# Editing an antibody against a bacterial HMA domain protein

The target is a bacterial protein containing a heavy-metal-associated (HMA) domain.

Target sequence: MTTPTPPLLPMASDGCGCCAPSAPSTPSVKTSSAPAATKTNAGPDVPTVYQVTGMTCGHCAKSVTQALQALPQVDDVQIDLTAGGVSTVTVTGVVPPEMVRRAIEEAGYTVLS

The site centers on target loop residues Leu71 to Val74, Val94 and Pro96. Around them lie helical residues such as Ala70 and Arg102, and an acidic patch formed by Asp45 and Asp75.

The binder is an antibody Fv, with a heavy and a light variable domain.

Starting design: VH: EVQLQQSGAELVKPGASVKLSCTASGFDITSYLMHWVKQRPEQGLEWIGRISSSRRKIKYDPKFQGKATITADTSSNTAYLQLSSLTSEDTAVYYCARLDDESYWGQGTTLTVSS VL: DIVLTQSQKFMSTSVGDRVSVTCKASQNNKLPFAWYQQKPGQSPKALIYSASRRYSGVPDRFTGSGSGTDFTLTISNVQSEDLAEYFCQQETKDSSTFGGGTKLEIK

Backbone model:
Amino acid sequence: MTTPTPPLLPMASDGCGCCAPSAPSTPSVKTSSAPAATKTNAGPDVPTVYQVTGMTCGHCAKSVTQALQALPQVDDVQIDLTAGGVSTVTVTGVVPPEMVRRAIEEAGYTVLS
Amino acid sequence: EVQLQQSGAELVKPGASVKLSCTASGFDITSYLMHWVKQRPEQGLEWIGRISSSRRKIKYDPKFQGKATITADTSSNTAYLQLSSLTSEDTAVYYCARLDDESYWGQGTTLTVSS
Amino acid sequence: DIVLTQSQKFMSTSVGDRVSVTCKASQNNKLPFAWYQQKPGQSPKALIYSASRRYSGVPDRFTGSGSGTDFTLTISNVQSEDLAEYFCQQETKDSSTFGGGTKLEIK
């Protein structure tokens, strides 16, 4: 029988915005980190970053954003999309990591960390 | 070792207000949503609302808007439910709970509103 | 406004049987879904989250299933301690809703 092609990500044929780089290539932020304070309870205002594979364009990012925004524990979602590679998903809120991981996986993508 | 310890039973008159407490041990309430749930004997579980104390976000079921006020004191790790203008319909057991990928419920507080 | 309907208010079964408690949501919103158990005189306990995942310590005989608007809690090999009321629940960004409950009697 034919070879299935399960690695096909969402078709880019209908107006793939992935070719329009929103170039965040100028991080003028100083890289000298402040010394790490003794963090015992950093509080839920500290965003949690997740590394995600399988996202190829803005539709993927929108899908993940919608899935996470539906969770009552999530306040904000920021996605730094890297098409074909490892994208970063930054989540703010009082959401346990397992709930974030599950929501991203149910949307069809893989959480590395 | 995680516990939600609720305040004791209350007997109050119609028209009064009452403030119920729920003290968490084994976790920090600033890291989770805290829920309040009402249960009358013949009427299952009714969600009242939830609070994110760190984000200062509170949501209520519309039926409890104006009836219930949810607050928290992070220094004492305690969530509160205040009920105003009490009537016999407010007679119930009230639970606090943490409902996420783990679930913990308090033992419940019985409120009796009687003349 | 999401309404969760548990059409069977009472069910009766015997030790060793398989029983299914059903819950229907008024809308398909693809949101987290849970099941709770409340034994007489006790606080509710969570059994299932995300439609099919068991909480820690929940016996394997409790299985959650379903999608869309139709969800089922299945109890296989029913035990006498399963005498309880069972509630479905769905939580949204703005609210949370419980089903009306299903009381399970064990003969």

Nothing here is measured: all structures and effects on binding are computational predictions. Each mutant is compared with the parent sequence, the best design up to that point. Numbering runs sequentially along each chain. Antibody residues are labeled heavy or light, and all others belong to the target.

## Heavy Asp101Phe

The binder bearing heavy Asp101Phe is predicted to stick to the target far worse than the parent sequence. In CDR-H3, the aspartate rests against Pro96 and Met99. These hydrophobic neighbors might seem to suit phenylalanine, yet the mutant cannot be placed reliably on the target. The ring may be too bulky, and the aspartate stays.

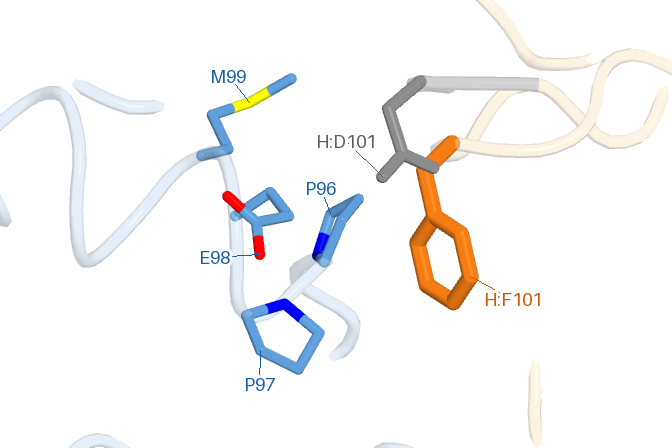
Heavy Asp101Phe near Pro96, Glu98 and Met99, with the old side chain gray, the new one orange and target residues blue. Here and below, any dashes link polar atoms that lie close in one sampled model; the text counts only contacts that most of the models share.

## Light Pro32Leu

Light Pro32Leu is evaluated for its effect on binding, and the computed call is favorable. The CDR-L1 proline lies against Leu71, whereas leucine grazes Ala70, Leu71 and Pro72. Light Leu31 gains contact with Ala103, heavy Asp101 meets Glu98, and light Arg53 leaves the like-charged Arg102. With the leucine's own contacts so faint, the benefit may come from this resettling. The mutant becomes the parent sequence.

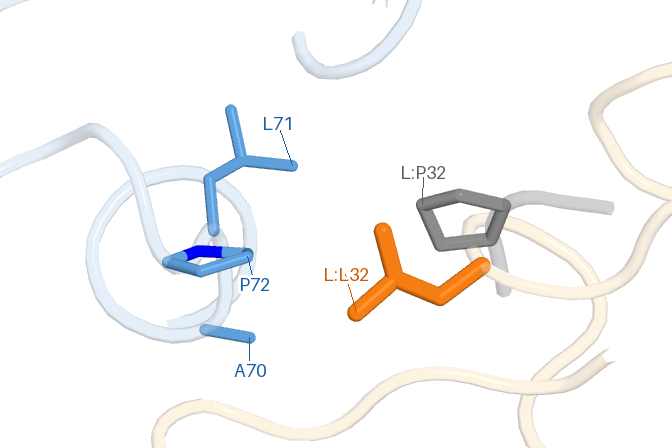
Light Pro32Leu beside target Ala70, Leu71 and Pro72.

## Light Lys93Met

What is modeled in this case is light Lys93Met, and it appears to impair binding severely. The CDR-L3 lysine hydrogen-bonds to the backbone of Gln69, Leu71 and Val74, where a helix gives way to a loop. Methionine has similar reach but cannot donate hydrogen bonds to carbonyls, which probably explains why no dependable complex emerges. The lysine is kept.

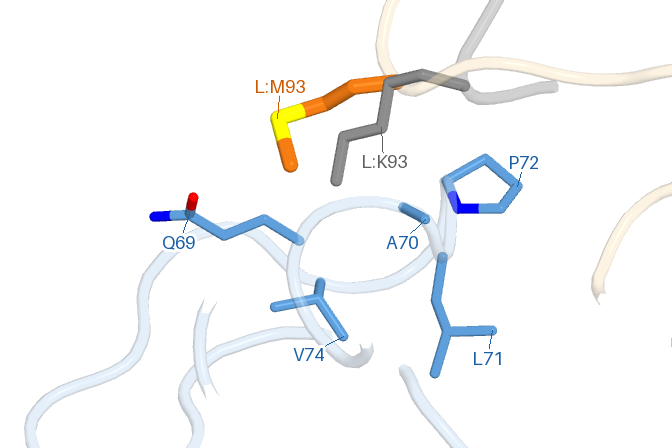
Light Lys93Met with target Gln69, Leu71 and Val74.

## Heavy Asp101Phe alongside light Leu32

Against the parent sequence, which now carries light Leu32, heavy Asp101Phe is predicted to give a poorer binder. Here the aspartate touches Pro96 and Glu98 and has a backbone hydrogen bond with Arg102. Phenylalanine leans on Met99 and Arg102 instead, and heavy Asp100 also loses Pro96. The new packing seems not to repay CDR-H3 for those losses, so the edit is dropped.

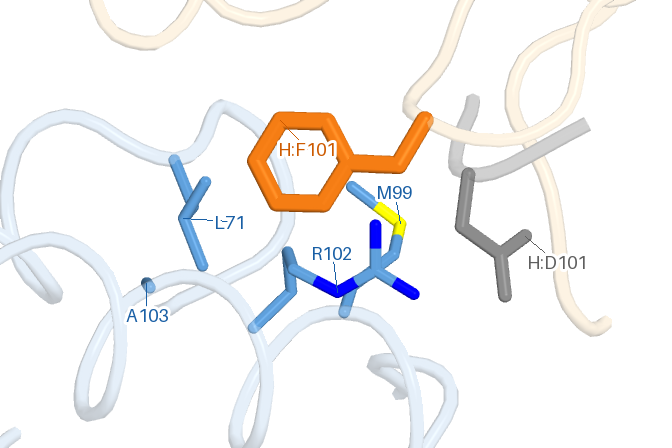
Heavy Asp101Phe near target Met99 and Arg102, with the old binder laid onto the new pose.

## Light Glu91Ile

What light Glu91Ile does, basically, is sharply reduce predicted binding. The CDR-L3 glutamate only brushes Pro72, yet isoleucine leaves the antibody without a convincing placement. So faint a contact does not explain the result, though a branched, nonpolar residue might disturb the loop that presents light Lys93. The glutamate remains.

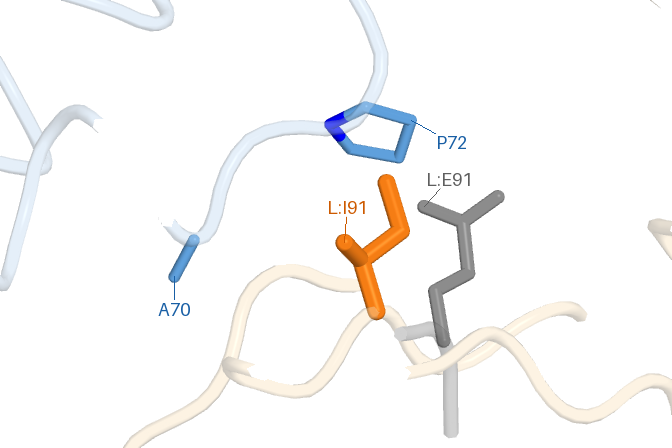
Light Glu91Ile near target Ala70 and Pro72.

## Heavy Ser52Gly

Let's talk about heavy Ser52Gly. It hurts modeled binding badly. The CDR-H2 serine skims Val94, while glycine makes no lasting contact. Heavy Tyr32 loses Pro96, heavy Arg50 loses Pro72 and heavy Asp101 loses Glu98. Light Leu32 gains Pro72, and light Arg53 pairs with Glu98 but again approaches Arg102. Such scattered changes suggest that glycine loosens the loop and unsettles the fit. The serine stays.

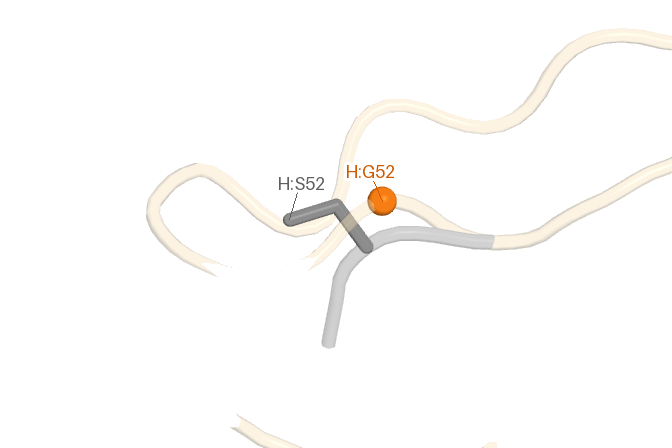
Heavy Ser52Gly, with the old binder laid onto the new pose and no target residue close enough to draw.

## Heavy Ser52Lys

The binder bearing heavy Ser52Lys is expected to hold the target about as well as the parent sequence. Where serine just reaches Val94, lysine lies against it, hydrogen-bonds to the Pro72 backbone and forms a salt bridge with Asp75. However, heavy Lys57 gives up its own bridge to Asp75, heavy Tyr32 and heavy Asp101 lose contacts, and light Arg53 returns to Arg102. Gains and losses apparently cancel, and the edit is not adopted.

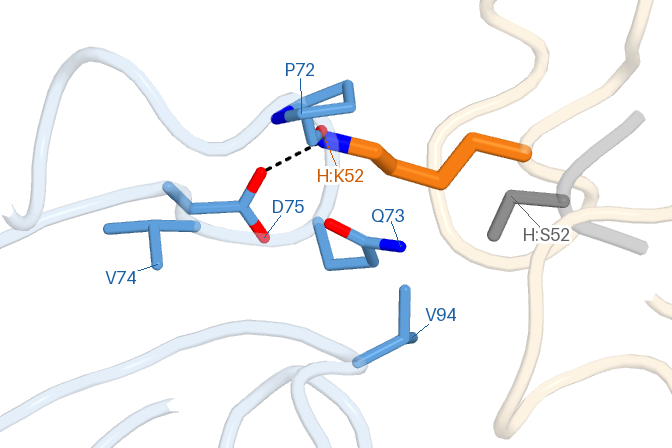
Heavy Ser52Lys with target Pro72, Asp75 and Val94.

## Heavy Arg55Lys

Heavy Arg55Lys is assessed for its effect on binding, and the predicted verdict is unfavorable. This CDR-H2 arginine forms salt bridges with both Asp45 and Asp75. Lysine retains only Asp75, and heavy Lys57 loses its bridge to that residue. The charge is unchanged, so arginine's broad guanidinium group is probably what spans the acidic patch. Arginine is retained.

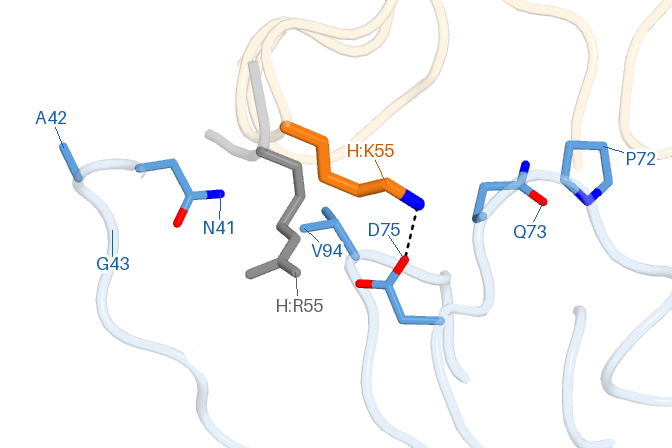
Heavy Arg55Lys near target Gln73, Asp75 and Val94.

## Light Leu31Gly

Next to be modeled is light Leu31Gly, which appears to leave binding essentially unaffected. The CDR-L1 leucine rests on Ala103 and Glu106, while glycine merely grazes Ala70. Heavy Asp101 trades Glu98 for Met99, and light Leu32 gains Pro72. Heavy Arg50 loses Pro72, light Lys93 loses Gln69, and light Arg53 nears Arg102. The leucine's packing seems dispensable, but removing it brings no advantage, so it stays.

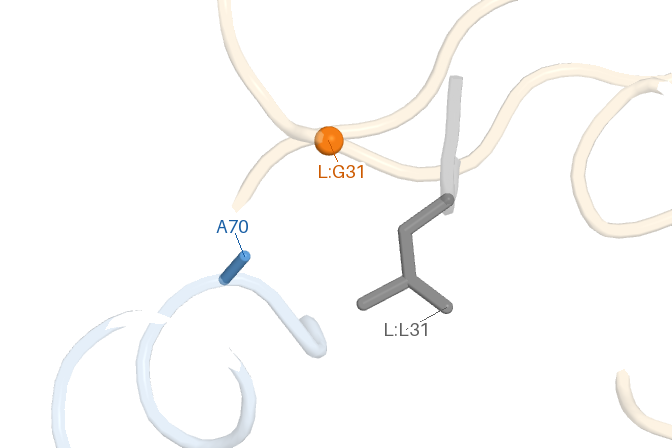
Light Leu31Gly beside target Ala70, with the old binder laid onto the new pose.

## Heavy Asp101Trp

Relative to the parent sequence, heavy Asp101Trp is predicted to make a much poorer binder. The aspartate fits beside Pro96, Glu98 and Arg102, but with tryptophan no trustworthy binding arrangement is found. Together with phenylalanine, this suggests that the position dislikes large aromatics, whether for their bulk or for the lost charge. The edit is discarded.

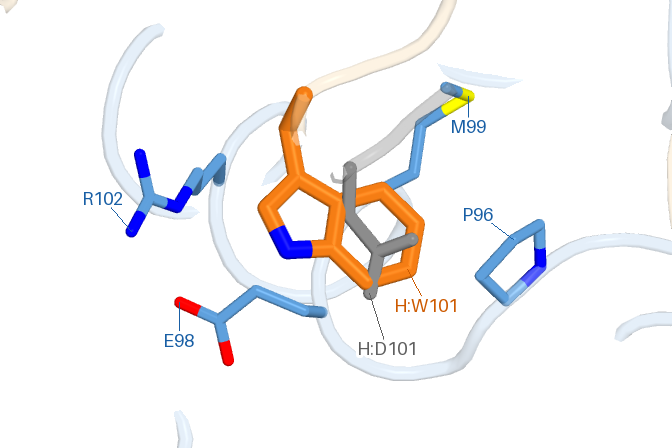
Heavy Asp101Trp among target Pro96, Glu98, Met99 and Arg102.

## Light Leu32Phe

In essence, light Leu32Phe cuts computed binding drastically. Leucine sits lightly against Ala70, Leu71 and Pro72, and phenylalanine might be expected to fill that space. Instead, the complex becomes too uncertain to read. The spot seems to accommodate proline or leucine but not a wide, rigid ring. Leucine is kept.

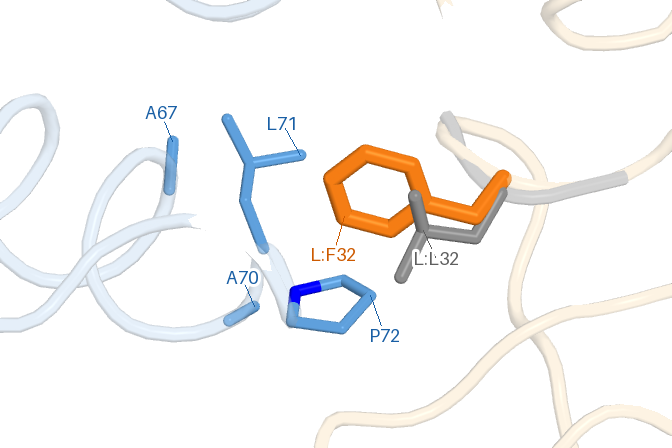
Light Leu32Phe near target Ala70, Leu71 and Pro72, with the mutant laid onto the earlier design's pose.

## Heavy Ser54Gly

Consider heavy Ser54Gly. It helps predicted binding. The CDR-H2 serine brushes Val94, whereas glycine brushes Pro44 and Asp45. Its neighbors gain more: heavy Arg55 settles against Pro44, and heavy Arg56 forms a salt bridge with Asp45. Glycine's backbone freedom may let the loop turn its arginines toward the acidic patch. This mutant becomes the parent sequence.

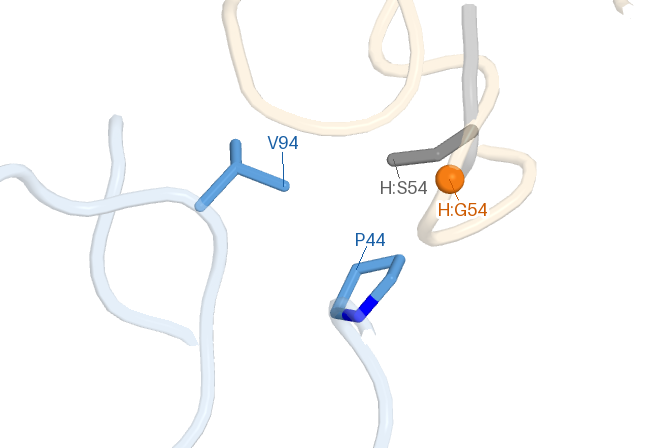
Heavy Ser54Gly near target Pro44 and Val94.

## Heavy Leu33Ala

With heavy Leu33Ala, the binder is predicted to grip the target far more weakly than the parent sequence does. The CDR-H1 leucine nestles against Pro72, Gln73 and Val94 in the middle of the site. The alanine mutant has no credible docked structure, probably because a methyl group cannot fill that space. The leucine stays.

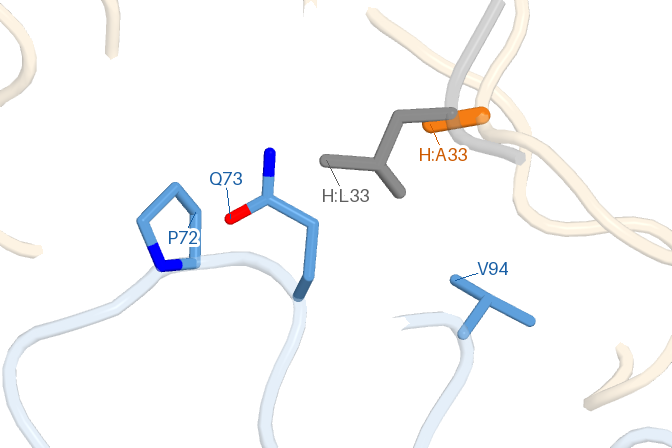
Heavy Leu33Ala with target Pro72, Gln73 and Val94, the mutant laid onto the earlier design's pose.

## Heavy Leu33Ile

Heavy Leu33Ile is evaluated next, and the computed call on binding is unfavorable. Isoleucine keeps Gln73 but loses Pro72 and Val94, while light Arg53 gains contact with Arg102. It matches leucine in size but branches closer to the backbone, so shape appears to matter here as well as bulk. The edit is set aside.

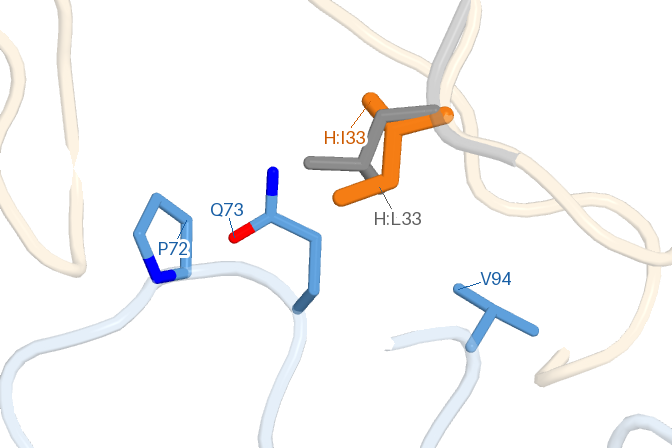
Heavy Leu33Ile beside target Pro72, Gln73 and Val94, with the old binder laid onto the new pose.

## Heavy Arg56Thr

The edit modeled here is heavy Arg56Thr, and it appears to weaken binding. The CDR-H2 arginine pairs with Asp45, while the short, neutral threonine finds no steady partner. Heavy Arg55 gains a hydrogen bond to the Pro44 backbone but loses its packing against Asp75. Heavy Leu33 slips from Val94, and light Glu91 from Pro72. The salt bridge may help seat the wider interface, and the arginine remains.

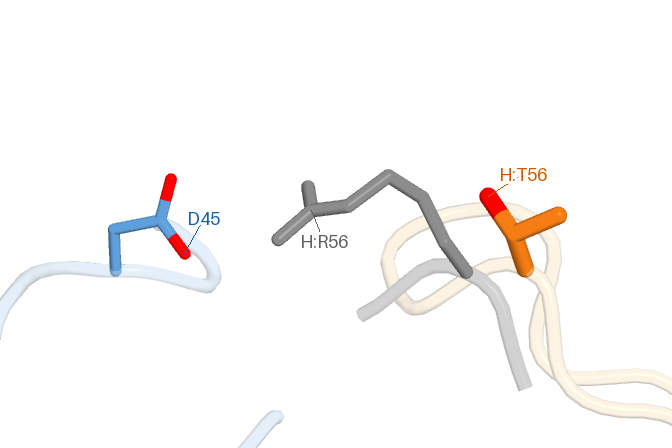
Heavy Arg56Thr near target Asp45.

## Heavy Ser52Gly alongside heavy Gly54

Against the parent sequence, which now carries heavy Gly54, heavy Ser52Gly is predicted to yield a far poorer binder. The faint touch on Val94 disappears and the antibody shifts. Heavy Ser53 takes up Val94, and heavy Asp101 forms a salt bridge with Arg102. Meanwhile heavy Leu33 loses Val94, heavy Arg56 loses Asp45 and heavy Asp100 loses Pro96. Since lysine is tolerated here, the loop may simply need a residue less flexible than glycine. The serine is kept.

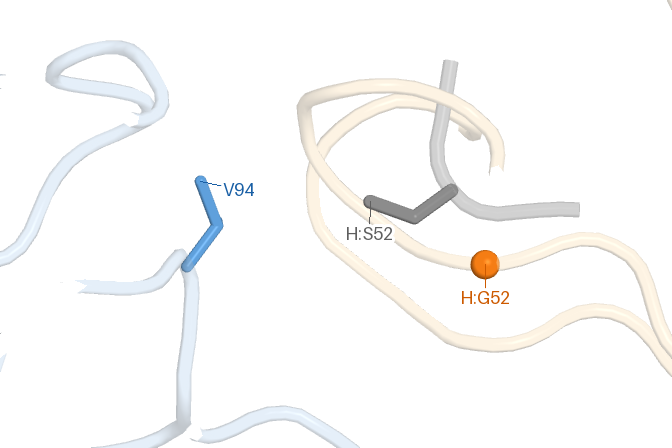
Heavy Ser52Gly near target Val94.

## The resulting design

The best design carries light Pro32Leu and heavy Ser54Gly. It is predicted to bind far better than the starting design, with moderate confidence in the modeled interface.

Final design: VH: EVQLQQSGAELVKPGASVKLSCTASGFDITSYLMHWVKQRPEQGLEWIGRISSGRRKIKYDPKFQGKATITADTSSNTAYLQLSSLTSEDTAVYYCARLDDESYWGQGTTLTVSS VL: DIVLTQSQKFMSTSVGDRVSVTCKASQNNKLLFAWYQQKPGQSPKALIYSASRRYSGVPDRFTGSGSGTDFTLTISNVQSEDLAEYFCQQETKDSSTFGGGTKLEIK

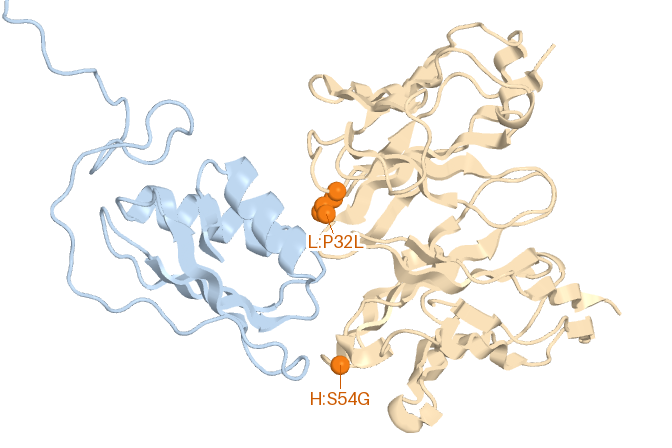
The whole final complex, with the target pale blue, the binder pale orange and the side chains that differ from the start as orange spheres.

## What this target wants

At the center, the predictions favor well-fitted aliphatic side chains: heavy Leu33 against Pro72, Gln73 and Val94, and light Leu32 against Leu71 and Pro72. Heavy Tyr32, heavy Asp100 and heavy Asp101 cover Pro96. The backbone at Gln69, Leu71 and Val74 calls for a long hydrogen-bond donor like light Lys93, with light Glu91 preserved nearby.

For Asp45 and Asp75, the predictions favor a basic CDR-H2, with heavy Arg55, heavy Arg56 and heavy Lys57 following a glycine at heavy 54. Heavy 52 accepts serine or lysine, and light 31 can do without its side chain.

They disfavor large aromatics at heavy 101, phenylalanine at light 32, a smaller or differently branched residue at heavy 33, and glycine at heavy 52. Replacing the charged residue at light 91, light 93 or heavy 56 with a neutral one is also expected to cost binding, as is trading heavy Arg55 for lysine.